# Reshaping a nanobody against a MaoC-like protein

The starting design is a nanobody modelled against a mostly helical face of a MaoC-like domain-containing protein from Chloroflexota. All structures and binding effects here come from computation, not from experiment.

Target sequence: MIQKDYNIGDQIGPINYIVSKEDVIDFTSLLESNVSFQRFTSVKEARKEKFPESIVPGNMHLILLSNFLMTAIKNITLKKMEIIFRHIVKQNIQLIIRGFITNVSYENDTKYYECDITIEDAQGISLVIANSKFIIK

Starting nanobody: QVQLVESGGGLVQAGGSLRLSCGASGTTFIFFMMGWYRQASGKQRELVASIYNNIITLYADSVKGRFTISRDNAKNTVYLQMNSLKPEDTAVYYCKAVSLTPGTRDAYWGQGTQVTVSS

Numbering runs sequentially along each chain, not by an antibody scheme. The binder's CDR1 lies over target N67, M70 and T71, while CDR2 covers L62 and I63. Framework and loop residues surround target L30, and CDR3 reaches a hydrophobic patch around L64 and an acidic patch around D23.

Each mutant is built from, and compared with, the best design so far, called the incumbent.

## 1. N54E and I55F

How does affinity compare with N54E and I55F in CDR2?

Result: Predicted affinity is lower, so the incumbent stays. Binder N54 has no stable partner, while I55 rests against target L62. The mutant adds charge and bulk, but it cannot be placed reliably, leaving the cause unclear.

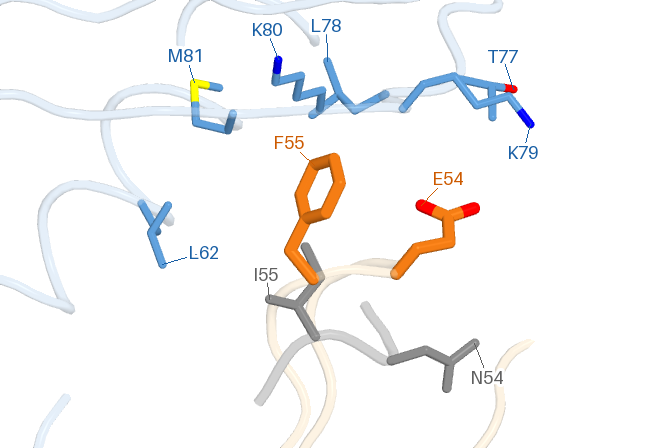
N54E and I55F near target L62 and L78, with old side chains gray, new ones orange and target residues blue. Each close-up shows one of several predicted models, with close polar atoms joined by dashes; the discussion ignores those that don't recur across predictions.

## 2. V98T and R105D

Is the binder improved by V98T and R105D in CDR3?

Result: It appears not; predicted binding worsens sharply. In the incumbent, V98 touches target L30, and R105 forms salt bridges with target D23 and D26. The mutant's position is uncertain, but an aspartate facing those acids would probably be repelled.

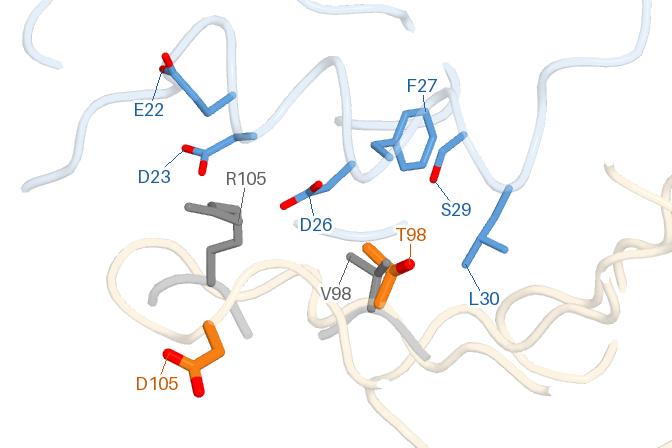
V98T and R105D overlaid on the incumbent's pose, near target D23, D26 and L30.

## 3. L100R and G103F

Do L100R and G103F in CDR3 leave binding unchanged?

Result: No, computed binding falls steeply. Binder L100 nestles among target D23, F27, M60 and L64, while G103 grazes Y17. No dependable pose emerges. Arginine may suit that largely greasy site poorly, and phenylalanine may crowd the loop.

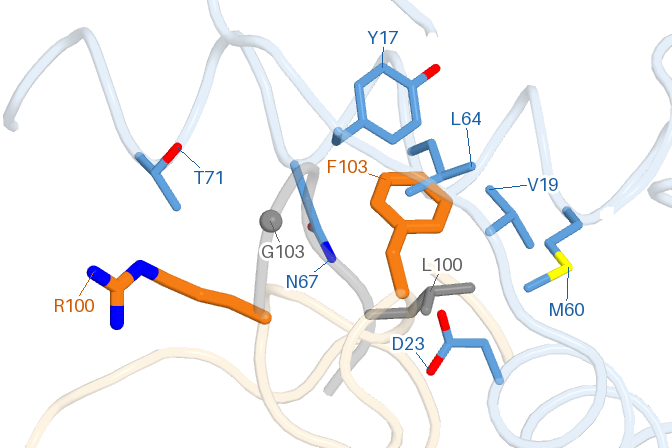
L100R and G103F overlaid on the incumbent's pose, near target Y17, M60 and L64.

## 4. I30W and V98T

Imagine I30W in CDR1 with V98T in CDR3. How would affinity compare?

Result: It is predicted to be much lower. Binder I30 and V98 make nonpolar contacts with target M70 and L30, respectively. Tryptophan could be too large or threonine too polar, though the mutant has no reliable placement to show either.

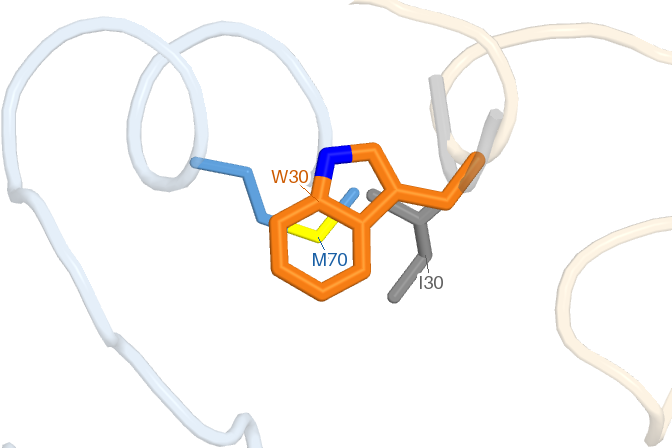
I30W overlaid on the incumbent's pose, beside target M70.

## 5. R105E and A107G

Do R105E and A107G in CDR3 make a better binder?

Result: Apparently not; modelled binding is far weaker. Binder A107 only brushes target D26, whereas R105 engages E22, D23 and D26. The new pose is unresolved, but another large loss involving charge reversal suggests that this patch prefers a positive partner.

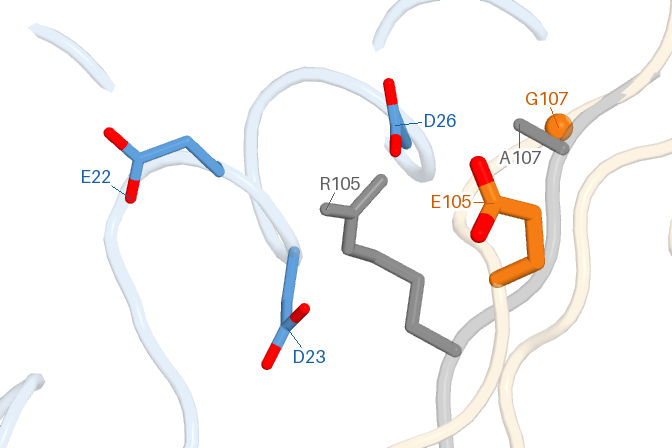
R105E and A107G overlaid on the incumbent's pose, near target E22, D23 and D26.

## 6. I55F and P102D

Does binding hold steady with I55F in CDR2 and P102D in CDR3?

Result: No, it is predicted to drop greatly. Binder I55 meets target L62, and P102 sits among I15, Y17, L64, F68 and I97. Burying aspartate there would probably be costly, although the mutant's own contacts cannot be established.

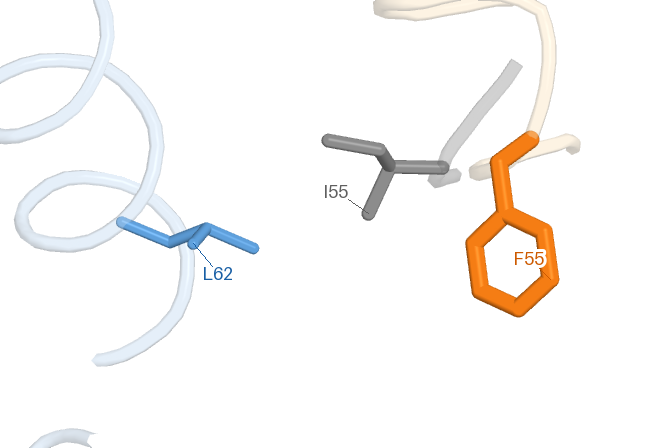
I55F overlaid on the incumbent's pose, beside target L62.

## 7. S50Y and Y52F

What happens to affinity with S50Y and Y52F in CDR2?

Result: Predicted affinity is far lower. Binder S50 hydrogen-bonds to the backbone of target L30, and Y52 to target N67. The mutant lacks a trustworthy pose, but phenylalanine has no hydroxyl to offer, and tyrosine may not fit in serine's space.

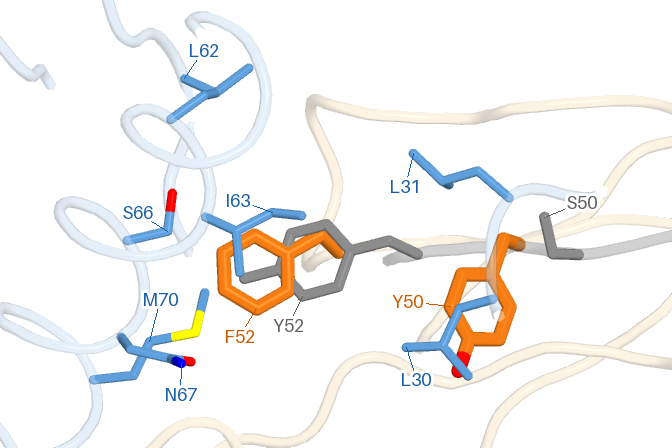
S50Y and Y52F near target L30, I63 and N67.

## 8. L58F and V98S

Is the design improved by L58F in CDR2 and V98S in CDR3?

Result: It seems not; computed binding weakens, and the starting design remains the incumbent. Binder L58 touches target L31, and V98 touches L30. The new contacts are uncertain. A polar residue at 98 again accompanies a loss, though always alongside another replacement.

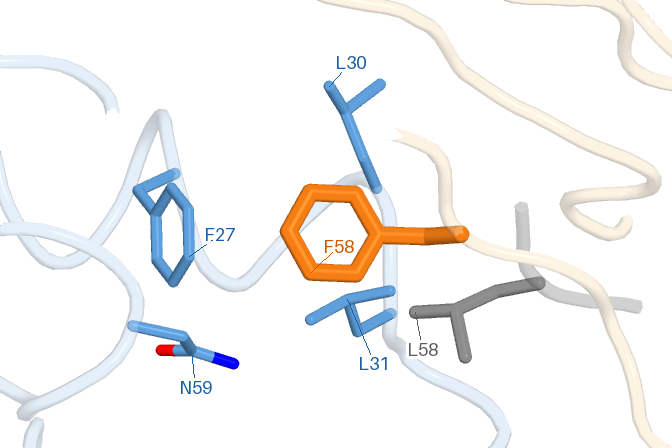
L58F near target F27, L30, L31 and N59.

## 9. I55F and D106Y

Do I55F in CDR2 and D106Y in CDR3 leave binding as it is?

Result: No, predicted binding goes up, and both replacements carry forward. Binder F55 keeps the contact with target L62 and also reaches L78, while position 106 has no lasting contact before or after. Broader hydrophobic packing may help, but I55F also appears in earlier losing mutants and cannot take sole credit.

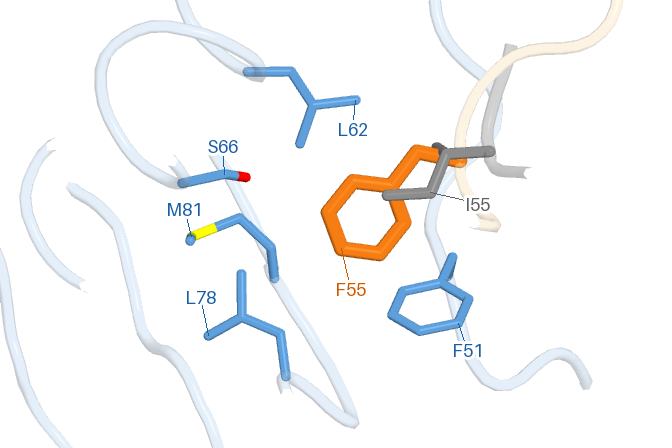
I55F near target F51, L62, L78 and M81.

## 10. N54E and S99R

Suppose this incumbent gains N54E in CDR2 and S99R in CDR3. How does affinity compare?

Result: It is expected to be much lower. Binder N54 has no regular partner, but S99 hydrogen-bonds to target N67. Arginine may disturb that busy site, a tentative explanation because the mutant cannot be positioned with confidence.

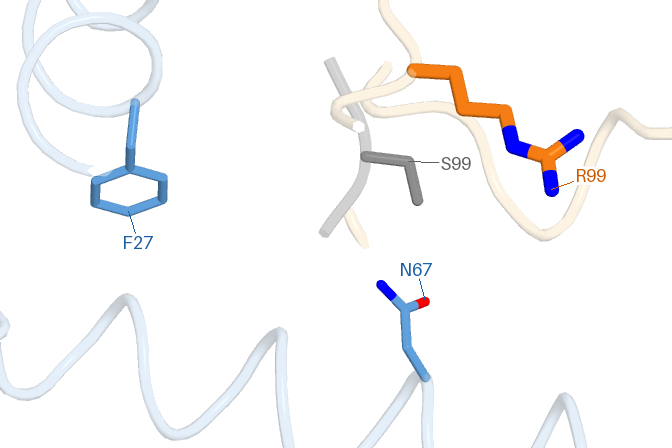
S99R near target F27 and N67.

## 11. N53V and N54D

Do N53V and N54D in CDR2 improve the binder?

Result: It appears not; predicted binding is far worse. Binder N53 only skims target M70 and L78, and N54 holds nothing consistently. With no reliable mutant pose, these sparse contacts do not explain the loss.

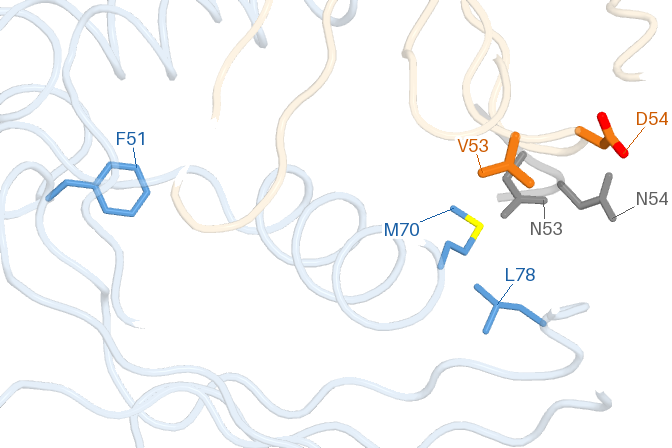
N53V and N54D near target F51, M70 and L78.

## 12. N54M and I56H

Is binding unaffected by N54M and I56H in CDR2?

Result: No, modelled binding falls sharply. Binder I56 lies against target L62 and I63, whereas neither H56 nor M54 finds a stable partner. Binder Y52 also loses target S66 and its hydrogen bond to N67, and F55 loses L62. The more polar histidine may loosen the whole loop.

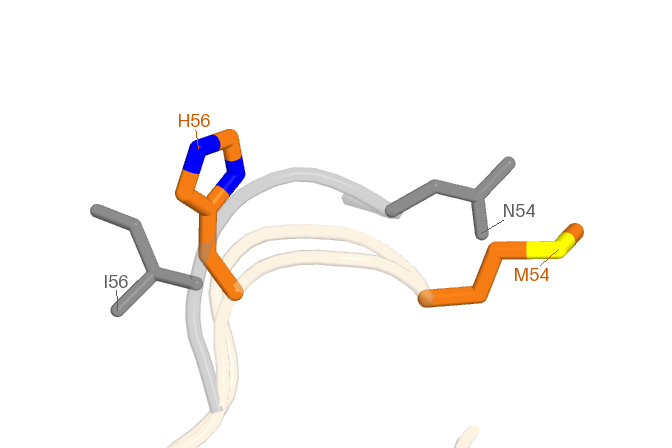
N54M and I56H, with the incumbent overlaid on the mutant's pose and no target residue close enough to draw.

## 13. N54W and S99M

Where does affinity land with N54W in CDR2 and S99M in CDR3?

Result: Predicted affinity is higher, making this the incumbent. Unlike N54, binder W54 hydrogen-bonds to the backbone of target L78. M99 gives up serine's bond to target N67 and just brushes T71. Binder F31 also loses its packing with N67, and Y37 its contacts with S29 and L30, so the contacts only partly explain the gain.

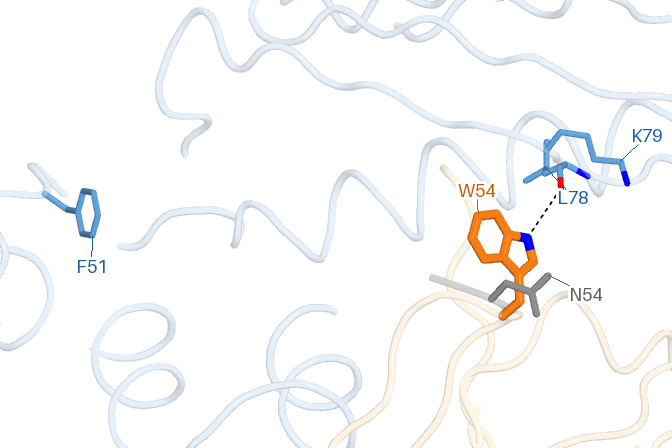
N54W near target F51, L78 and K79.

## 14. S50P and Y52D

Is the binder better with S50P and Y52D in CDR2?

Result: Apparently not; computed binding is much weaker. Binder P50 touches target L30 and L31 but loses serine's hydrogen bond. D52 keeps target I63 while losing S66 and N67. Other contacts shift, including a new bond from binder N53 to N67, but they seem not to compensate.

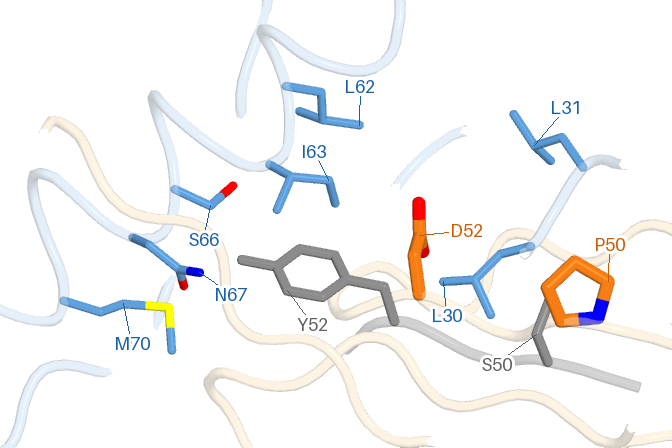
S50P and Y52D near target L30, L31, I63 and N67.

## 15. P102D and A107S

Do P102D and A107S in CDR3 leave binding unchanged?

Result: Yes, predicted binding is about the same, and the incumbent stays. The mutant adopts a different pose, with D102 hydrogen-bonding to target N16 instead of occupying proline's hydrophobic patch. S107 loses alanine's faint contact with target D26. Finding a polar partner may explain why aspartate is tolerated here, unlike in mutant 6.

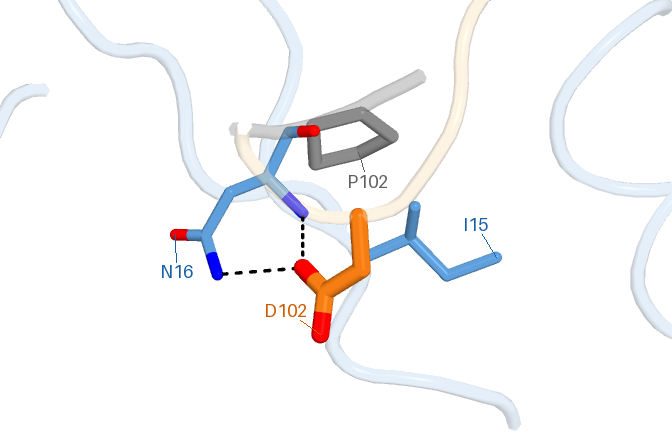
P102D near target I15 and N16, with the incumbent overlaid on the mutant's pose.

## 16. K96G and P102N

Imagine K96G and P102N in CDR3. How would affinity compare?

Result: It is predicted to be far lower. Binder K96 hydrogen-bonds to target S29 and leans on L30, while P102 contacts Y17, L64, F68 and I97. The mutant's placement is uncertain. Losing lysine's side chain, making 102 polar, or both could be responsible.

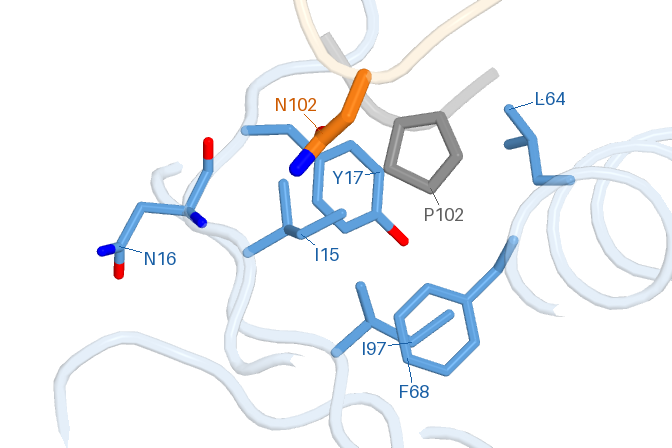
P102N overlaid on the incumbent's pose, near target Y17, L64, F68 and I97.

## 17. F31I and W54E

Is the binder improved by F31I in CDR1 and W54E in CDR2?

Result: It appears so; predicted binding strengthens, and both replacements are kept. Binder I31 retains the backbone hydrogen bond to target N67 and contacts with M70 and T71, and restores packing against N67. That may outweigh E54 losing tryptophan's bond to target L78. Since E54 also occurs in losing mutants, its effect remains unclear.

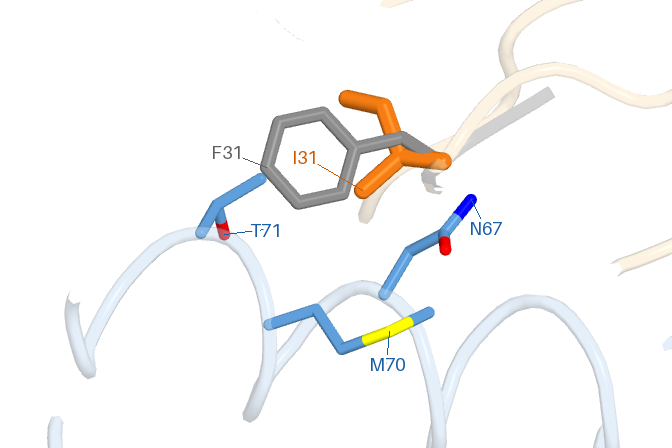
F31I near target N67, M70 and T71.

## 18. I31M and F55I

Does binding stay the same with I31M in CDR1 and F55I in CDR2?

Result: No, computed binding rises, and the mutant becomes the incumbent. Binder M31 keeps target N67 and M70 but loses T71. F55 by now only grazes target S36 and R39, whereas I55 settles against F40. Binder Y52 loses packing with N67 but keeps its hydrogen bond. The preferred residue at 55 may depend on how the loop sits.

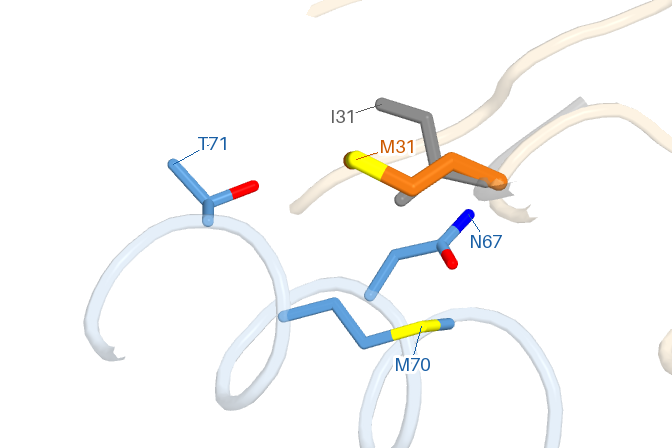
I31M near target N67, M70 and T71.

## What this target wants from a binder

Mutant 18 is the best design overall, predicted to bind far better than the start. It carries F31M, N54E, S99M and D106Y, with position 55 back to isoleucine.

Final nanobody: QVQLVESGGGLVQAGGSLRLSCGASGTTFIMFMMGWYRQASGKQRELVASIYNEIITLYADSVKGRFTISRDNAKNTVYLQMNSLKPEDTAVYYCKAVMLTPGTRYAYWGQGTQVTVSS

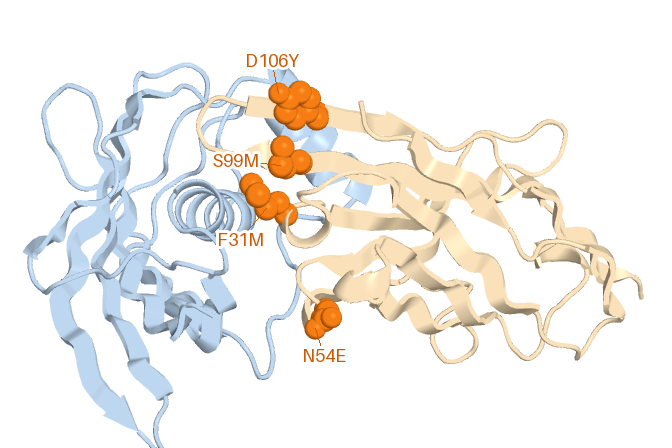
The final complex, with the target pale blue, the binder pale orange and side chains that differ from the start as orange spheres.

The predictions favor hydrophobic packing anchored by well-placed polar groups, although paired replacements leave individual contributions uncertain. Around target L30 and L31, they favor nonpolar M33, L47, L58 and V98 on the binder. Small S50 hydrogen-bonds to the L30 backbone, and Y37 and K96 bond to target S29.

Target N67 is a hub, bonding with binder Y52 and the backbone at 31 and 100. Hydrophobic binder residues cover the surrounding surface: I30 and M31 on target M70, L100 on F27, and P102 on Y17, L64, F68 and I97. Binder I55 and I56 finish against target F40 and F37, while positively charged R105 pairs with D23 and D26.

Binder positions 31, 54, 55, 99 and 106 allow change, depending on context. The predictions disfavor designs with an acid at 105, polar or charged residues at 56, 98 or 100, or replacements that remove the hydrogen bonds of 50, 52 and 96. Proline remains the safer choice at 102, where a polar residue breaks even only in a different pose.